# Tuning a nanobody against an enoyl-CoA hydratase/isomerase family protein

The starting design is a 123-residue nanobody that rests all three CDR loops on a largely helical surface of its target, an enoyl-CoA hydratase/isomerase family protein from Betaproteobacteria.

Target: MDYPTMSAELVTVQKFSTHTELSLNRGDKANALSAELVDALTNAVDAAHQDGTQLLSIRGAGKNFCAGFDLSSLDRETDETLIERLRRAECLLQSIYHAPFATVALIQGGAYGAGFDIAMACDYRIAAPESRFRMPGWRMGLALGTRRTAARVGQETAFSFLRAAAVIDANSALASKFITEIADPVTWPRRLDEISSELNALPSGSYPRLKRILLNDTRTADLQDLLDSLRAEPLKPRMLRYVESKS

Starting nanobody: QVQLQESGGGLVQPGGSLRLSCAASGFDFFFFSMNWVRQAPGEGREWVSSIRWFSGNTYYADSVKGRFTIARDNVKNTLYLLMDSLKSDDTAVYYCARPSYGYGGYLEFFDSWGQGTQVTVSS

Backbone model:
Amino acid sequence: MDYPTMSAELVTVQKFSTHTELSLNRGDKANALSAELVDALTNAVDAAHQDGTQLLSIRGAGKNFCAGFDLSSLDRETDETLIERLRRAECLLQSIYHAPFATVALIQGGAYGAGFDIAMACDYRIAAPESRFRMPGWRMGLALGTRRTAARVGQETAFSFLRAAAVIDANSALASKFITEIADPVTWPRRLDEISSELNALPSGSYPRLKRILLNDTRTADLQDLLDSLRAEPLKPRMLRYVESKS
Amino acid sequence: QVQLQESGGGLVQPGGSLRLSCAASGFDFFFFSMNWVRQAPGEGREWVSSIRWFSGNTYYADSVKGRFTIARDNVKNTLYLLMDSLKSDDTAVYYCARPSYGYGGYLEFFDSWGQGTQVTVSS
């Protein structure tokens, strides 16, 4: 007797007294960002904007945080569908970066490509000692996350990291400010409680005001730079060449 | 300069319908979650509805759920509120409001307001 399998939600949401936690739930695919996963994460972030969340954590189920943009169905895509998926990903990243509450990336394993960009969009970036980071998007000529990365680590560090597309480890990422701390995952709940206490010491509305002052609103330029990069040359061929070069 | 201008209010009988419009200019409308807020005579401002810029999701106060629909046209830079099944309790001045950058849904963080349009529900 066959029943439809009730699939797990692509993003699971758990509400704690001190924060809301979003977990990417495609661990068997290294939490790669399909169109559906981007939409599910967008809706979960939107719910946090609506429900009074003051601290939002984002993590990945399984071995890795997020392996980046899901290219597994590339054969069935067009330039137009790929551009729309990346446009939606950019809007998601902007919604996290400019969120009117504190955001924490909890990173184990790999944070690659657009997965690295989710981490860079967060205010706090707490990584397990074995974590690894890479942003190869410029190998395909993609401007996703570039200005936000520079805002976190500085222009020269971002330039060096992005053009090399090298894998860096947690110690190098900490030294260069790609992450804000290294912490064993068993300690992450206590760290979230400590961050929550720190934020609660601020007057109501102060943390979002602090973010507004410190973070430049470059959303129009960021989106336009991405779209320009996606339209500079046929996109699907660039992605196919990249995927083939990895084999 | 940010400008928000509401229109479409008027006198209507209970059970009737109205469509409010809010023309927006002076800012990049796409990147802002937009809101309707109302103020009944002698009362404080009450949040009515929001539409989120990055998701397109819509939210409503319990008092209007199922009767009101918020929408936006990002080409015309216009926000709408379709009001159905109007009741006398819906009588108010209706304002279009823009949140501070990054915000939505919290009245103390709205930084730009229209002048309002009167809706009167009376037999």

Residues are numbered sequentially along each chain, not by an antibody scheme. In CDR1, Phe31 lies against target Arg219, Thr220 and Leu223. CDR2 sets Trp53 and Phe54 against the target's helices and surrounds target Asp46 with polar side chains, while CDR3 adds several aromatic contacts.

All structures and mutation effects here come from computer prediction, not measurement. Each step is compared with the current lead, the best design so far.

## 1. Phe31→Trp and Tyr59→Gln

Binder Phe31 touches target Arg219, Thr220 and Leu223, while binder Tyr59 hydrogen-bonds to target Asp46 and meets Gln50. Is this pair an upgrade for predicted binding?

No, it is a large predicted downgrade, and the nanobody can no longer be placed reliably. Tryptophan may be too bulky, or glutamine too short, but their effects cannot be separated.

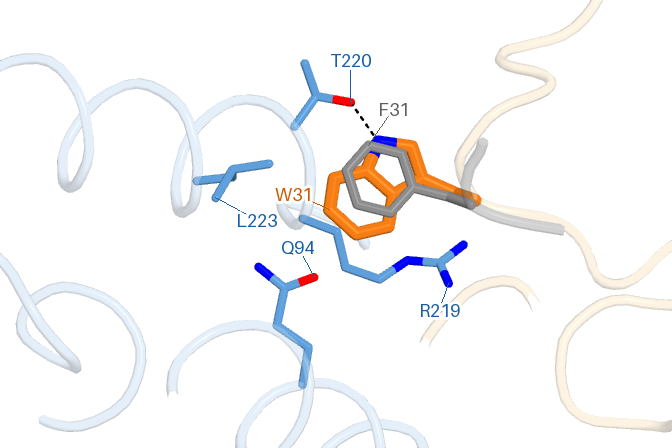
Phe31→Trp near target Arg219, Thr220 and Leu223, with the old side chain gray, the new one orange and target residues blue. Dashes in these pictures mark polar contacts in a single prediction; the text follows the consensus of the predictions, so the two can differ.

## 2. Phe54→Gln

Binder Phe54 nestles among target Thr42, Val45, Asp46, His49 and Ser95. Is the nanobody expected to attach better with glutamine there?

No, it is expected to attach far less well. Glutamine hydrogen-bonds to target Asp46 and Ser95, but neighboring CDR2 residues lose contacts. The new bonds probably cannot repay the loss of the ring's nonpolar packing.

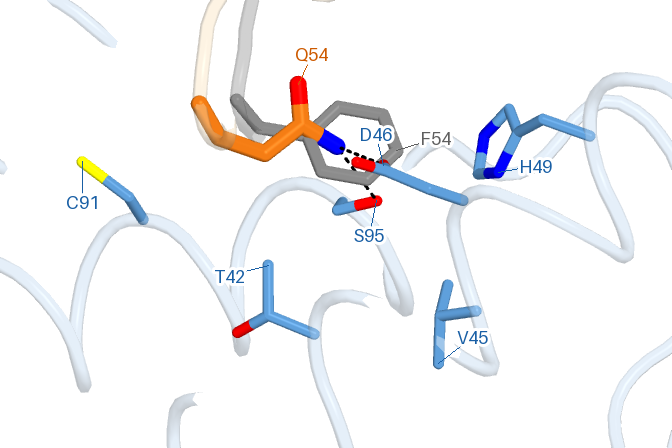
Phe54→Gln among target Thr42, Asp46, His49 and Ser95.

## 3. Phe32→Tyr and Gly105→Arg

Binder Phe32 only grazes target Arg219, and binder Gly105 has no stable partner on the target. Could these mutations cost some predicted grip?

No, the modelled grip tightens, and this variant becomes the current lead. The tyrosine brushes target Asp217 and Arg219, and the arginine just reaches target Gln50. Added polar groups may suit these polar neighbors, though such faint contacts explain little and neither mutation can take sole credit.

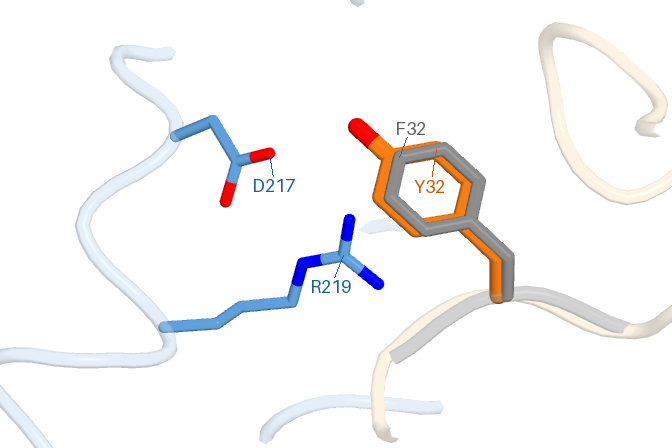
Phe32→Tyr beside target Asp217 and Arg219.

## 4. Ser33→Ala

Binder Ser33 makes no lasting contact with the target. Can I order the alanine variant without expecting to lose binding?

Yes, binding is predicted to improve greatly, and Ala33 joins the current lead. Alanine stays clear of the target too, but CDR2 adjusts. Binder Ser50 replaces Arg52 in hydrogen-bonding to target Gln50, binder Trp53 gains target Ser95, and binder Phe54 trades target Asp46 and His49 for Leu92. The benefit is probably indirect, with removal of the hydroxyl letting the adjacent loop settle differently.

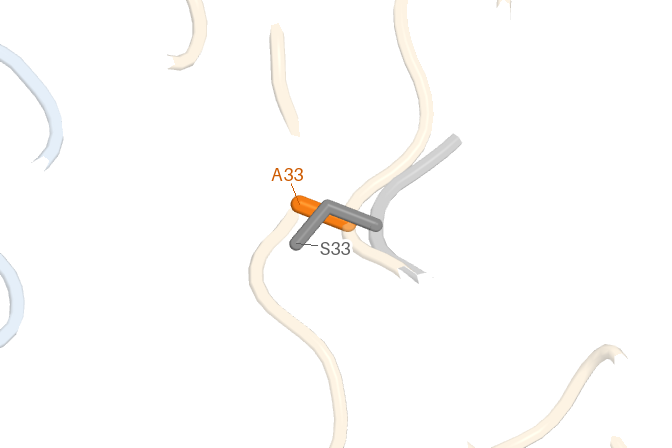
Ser33→Ala, with no target residue close enough to be drawn.

## 5. Trp53→Gln

Binder Trp53 covers target Cys91, Gln94 and Ser95. In the computational model, does glutamine tighten or loosen the complex?

It loosens the modelled complex greatly. Glutamine finds no consistent contact, and binder Phe54 loses target Thr42 and Leu92. The broad indole ring likely supplies packing while also bracing its neighbor.

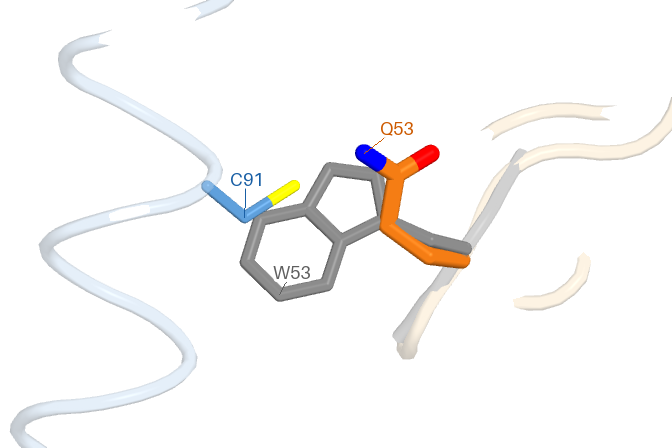
Trp53→Gln near target Cys91, with the old binder laid onto the new pose.

## 6. Phe31→Glu

Binder Phe31 rests on target Arg219, Thr220 and Leu223, and its backbone hydrogen-bonds to that arginine. Which direction does predicted affinity move with glutamate?

Sharply downward, and the model finds no dependable binding arrangement. An acid beside an arginine looks attractive, but this patch seems to need the ring's nonpolar surface, and burying a charge is costly.

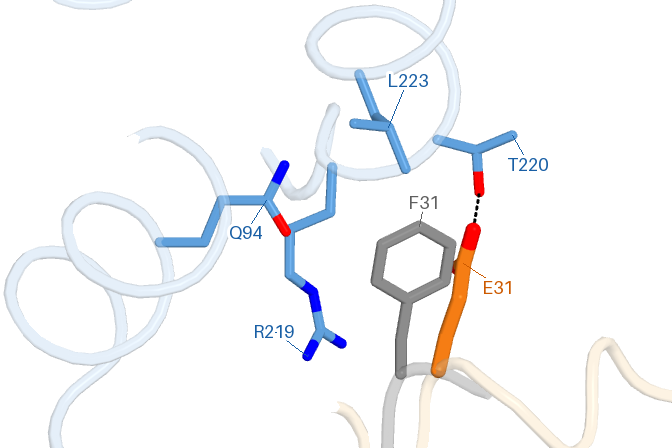
Phe31→Glu near target Gln94, Arg219, Thr220 and Leu223.

## 7. Arg52→Met

Binder Arg52 forms a salt bridge with target Asp46 and lies along His49 and Gln50. Is methionine a predicted upgrade over the current lead?

No, it computes as a sideways move and is not kept. Methionine still leans on target Asp46 and His49, while hydrogen bonds elsewhere, mostly in CDR3, are reshuffled. The salt bridge appears dispensable when a long side chain preserves the packing, although the new bonds may also compensate.

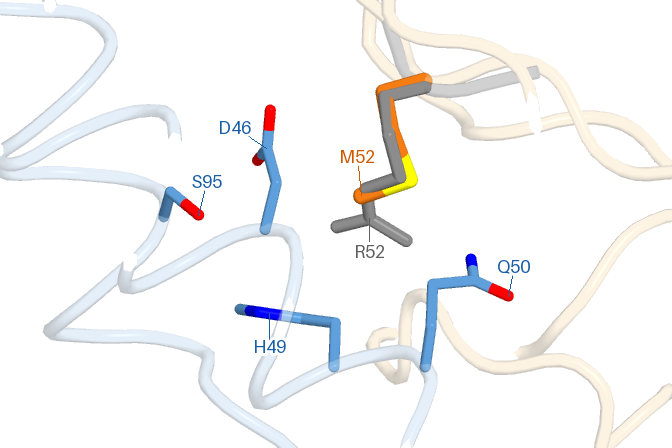
Arg52→Met beside target Asp46, His49 and Gln50.

## 8. Tyr59→Asn and Tyr103→Val

Binder Tyr59 touches target Gln50. Binder Tyr103 sits among target His49, Gly52, Pro100 and Phe101 and hydrogen-bonds to the Thr53 backbone. Does the modelled nanobody attach better with both replaced?

No, it is predicted to attach much less well, and its position becomes uncertain. Shorter side chains probably leave gaps, and valine has no hydroxyl to offer, but either mutation could be responsible.

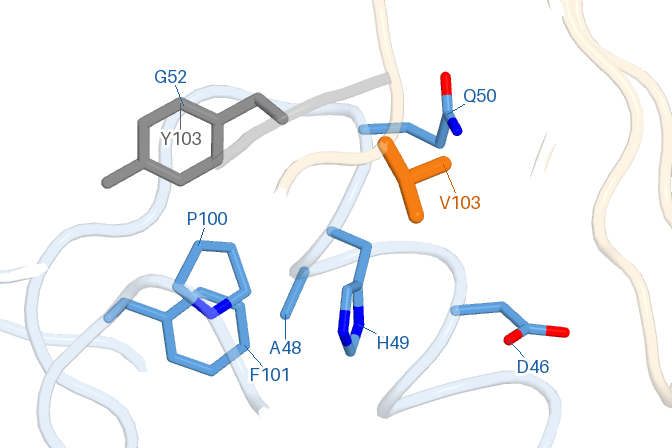
Tyr103→Val near target His49, Gly52, Pro100 and Phe101, with the variant laid onto the earlier design's pose.

## 9. Ser55→Tyr

Binder Ser55 hydrogen-bonds to target Asp46. Could tyrosine cost the nanobody some of its computed grip?

Yes, the computed grip loosens severely, leaving no trustworthy pose. Tyrosine retains a hydroxyl but carries it much farther out, on a ring that probably crowds the target.

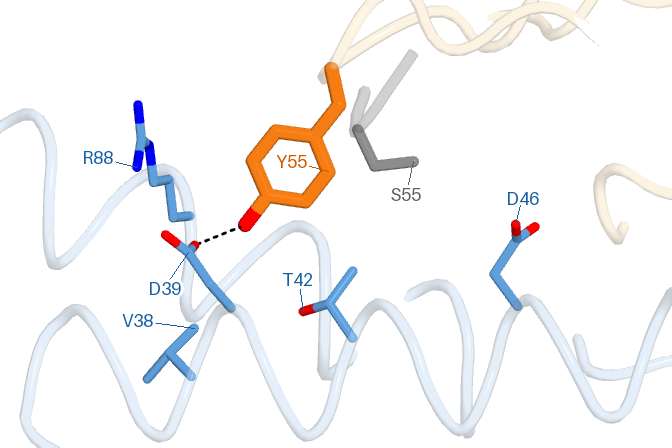
Ser55→Tyr near target Asp39, Thr42, Asp46 and Arg88.

## 10. Asp28→His and Phe54→Leu

Binder Asp28 hydrogen-bonds to target Thr220, and binder Phe54 contacts target Thr42, Cys91 and Leu92. Can I order this pair and expect binding to hold?

No, predicted binding drops steeply. Histidine touches target Thr220 without the hydrogen bond, leucine misses target Leu92, and binder Phe30 and Trp53 each lose packing. Both mutations may contribute to a poorer fit.

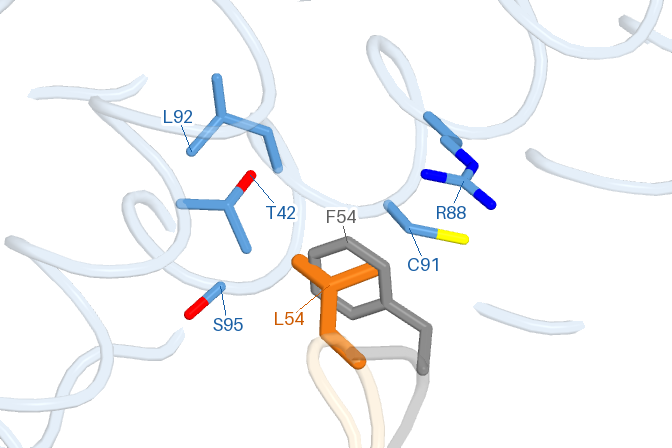
Phe54→Leu among target Thr42, Cys91 and Leu92.

## 11. Asn57→Arg and Tyr103→Leu

Binder Asn57 hydrogen-bonds to target Asn43 and Asp46, while binder Tyr103 fills the space by target His49, Pro100 and Phe101. Do these mutations tighten or loosen the modelled complex?

They loosen it greatly, and no convincing placement emerges. Arginine may be too long for asparagine's bonds, and leucine lacks tyrosine's ring and hydroxyl. Which matters more is unresolved.

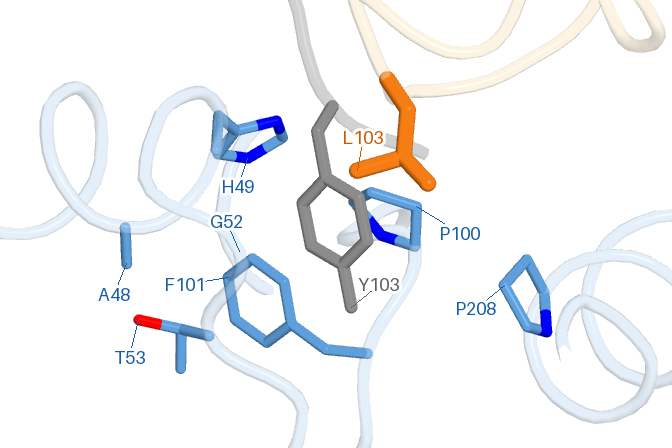
Tyr103→Leu near target His49, Thr53, Pro100 and Phe101.

## 12. Phe30→Leu and Gly104→Pro

Binder Phe30 leans on target Cys91, and binder Gly104 shares a backbone-to-backbone hydrogen bond with target His49. Which way does computed affinity move?

Downward, by a wide margin. Leucine loses touch with the target, while proline presses against target His49 and Gln50 without the hydrogen bond. Proline's lack of an amide hydrogen could explain the drop, as could the missing aromatic contact.

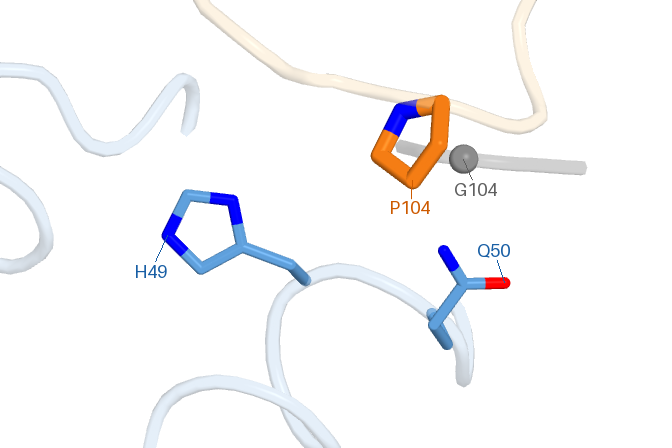
Gly104→Pro beside target His49 and Gln50.

## 13. Trp53→Met

Binder Trp53 spans target Cys91, Gln94 and Ser95. Is methionine an upgrade for predicted binding?

No, it is a major predicted downgrade. Methionine merely skims target Arg219, and binder Phe30 and Phe54 also lose contacts. Taken with the glutamine result, this suggests that the site needs tryptophan's size and flat shape, beyond simple hydrophobicity.

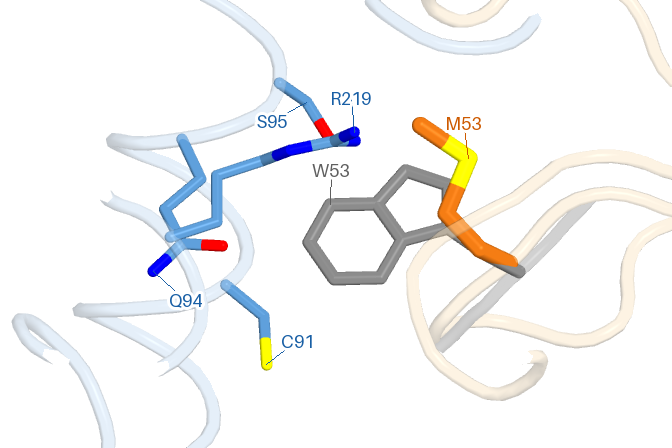
Trp53→Met near target Cys91, Gln94, Ser95 and Arg219.

## 14. Asn57→Leu and Ser100→Tyr

Binder Asn57 bonds to target Asn43 and Asp46, whereas binder Ser100 hardly reaches target Arg212. Is the nanobody predicted to attach better after these mutations?

No, far less well in the model. Leucine touches target Asn43 but forms neither hydrogen bond. Tyrosine lies against target Arg212, while binder Phe30, Phe54 and Tyr101 lose contacts. Lost polar bonds, added bulk or both may be the cause.

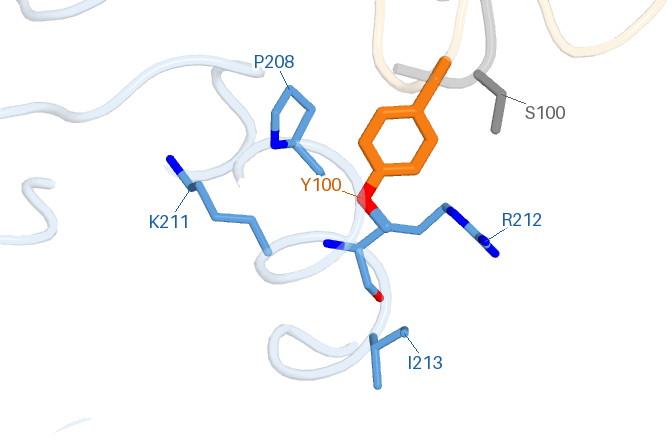
Ser100→Tyr near target Pro208, Lys211, Arg212 and Ile213.

## 15. Arg52→Gln and Phe54→Leu

Binder Arg52 contacts target Asp46, His49 and Gln50, and binder Phe54 meets target Thr42, Cys91 and Leu92. Could this pair weaken the predicted grip?

Yes, the predicted grip loosens greatly. Glutamine touches only target Asp46, which loses its salt bridge and its hydrogen bond with binder Asn57. Leucine keeps the ring's partners, yet binder Trp53 loses target Gln94, as in step 10. That casts suspicion on Phe54→Leu, though neither step isolates it.

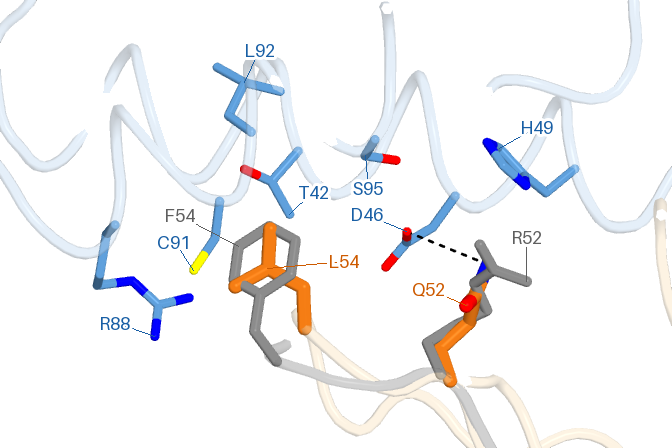
Phe54→Leu and Arg52→Gln near target Thr42, Asp46, His49, Cys91 and Leu92.

## 16. Ser100→Val

Binder Ser100 makes only glancing contact with target Arg212. Can I order the valine variant without expecting a loss?

Yes, binding is predicted to hold steady, though the current lead keeps serine. Valine's backbone hydrogen-bonds to target Arg212 with no evident benefit. A small side chain here apparently need not be polar.

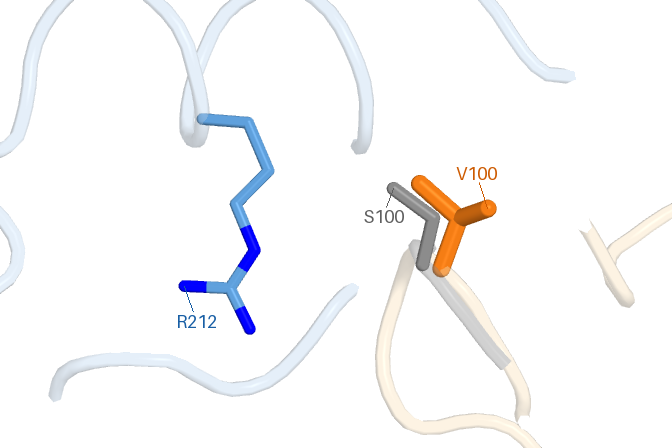
Ser100→Val beside target Arg212.

## 17. Phe31→Ile

Binder Phe31 fits against target Arg219, Thr220 and Leu223. In the model, does isoleucine tighten or loosen the complex?

It loosens the modelled complex greatly. Isoleucine retains only target Thr220, the nanobody shifts, and other CDR1 and CDR2 contacts disappear. Alongside the glutamate and tryptophan variants, this suggests that phenylalanine's particular shape helps seat the binder.

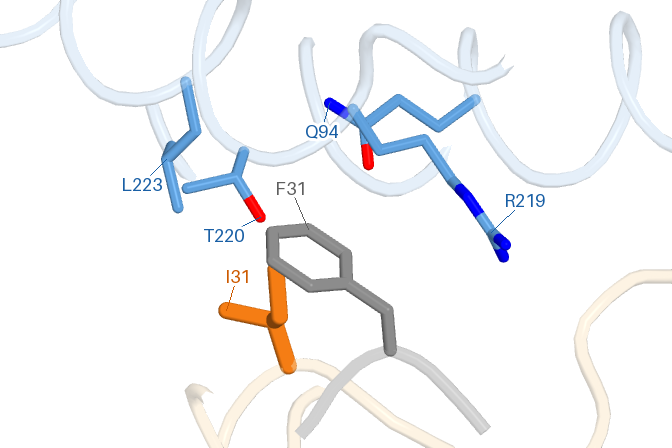
Phe31→Ile near target Arg219, Thr220 and Leu223.

## The resulting design

The best design overall comes from step 4 and carries Phe32→Tyr, Ser33→Ala and Gly105→Arg. It is predicted to bind far better than the start, with a confidently modelled interface.

Final nanobody: QVQLQESGGGLVQPGGSLRLSCAASGFDFFFYAMNWVRQAPGEGREWVSSIRWFSGNTYYADSVKGRFTIARDNVKNTLYLLMDSLKSDDTAVYYCARPSYGYGRYLEFFDSWGQGTQVTVSS

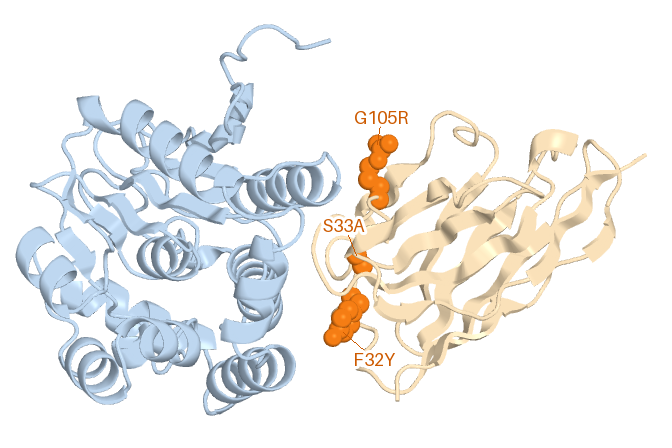
The whole final complex, with the target pale blue, the binder pale orange and side chains that differ from the start as orange spheres.

## What does this target want from a binder?

The predictions favor specific aromatic anchors on the binder: Phe31 against target Arg219, Thr220 and Leu223, and Trp53 and Phe54 around target Cys91. They also favor compact hydrogen-bonding residues facing target Asp46, namely Ser55 and probably Asn57. Binder Asp28, Phe30, Tyr59, Tyr103 and Gly104 look worth keeping too, though the evidence for them, as for Asn57, comes only from paired mutations.

The predicted gains lie beside these anchors, with alanine at binder position 33 and the combination of Tyr32 and Arg105. Position 52 tolerates methionine, and position 100 tolerates valine.

The predictions argue against swapping the anchor rings for polar, charged or aliphatic side chains, against bulk at binder position 55, and against trading aromatic packing for new hydrogen bonds.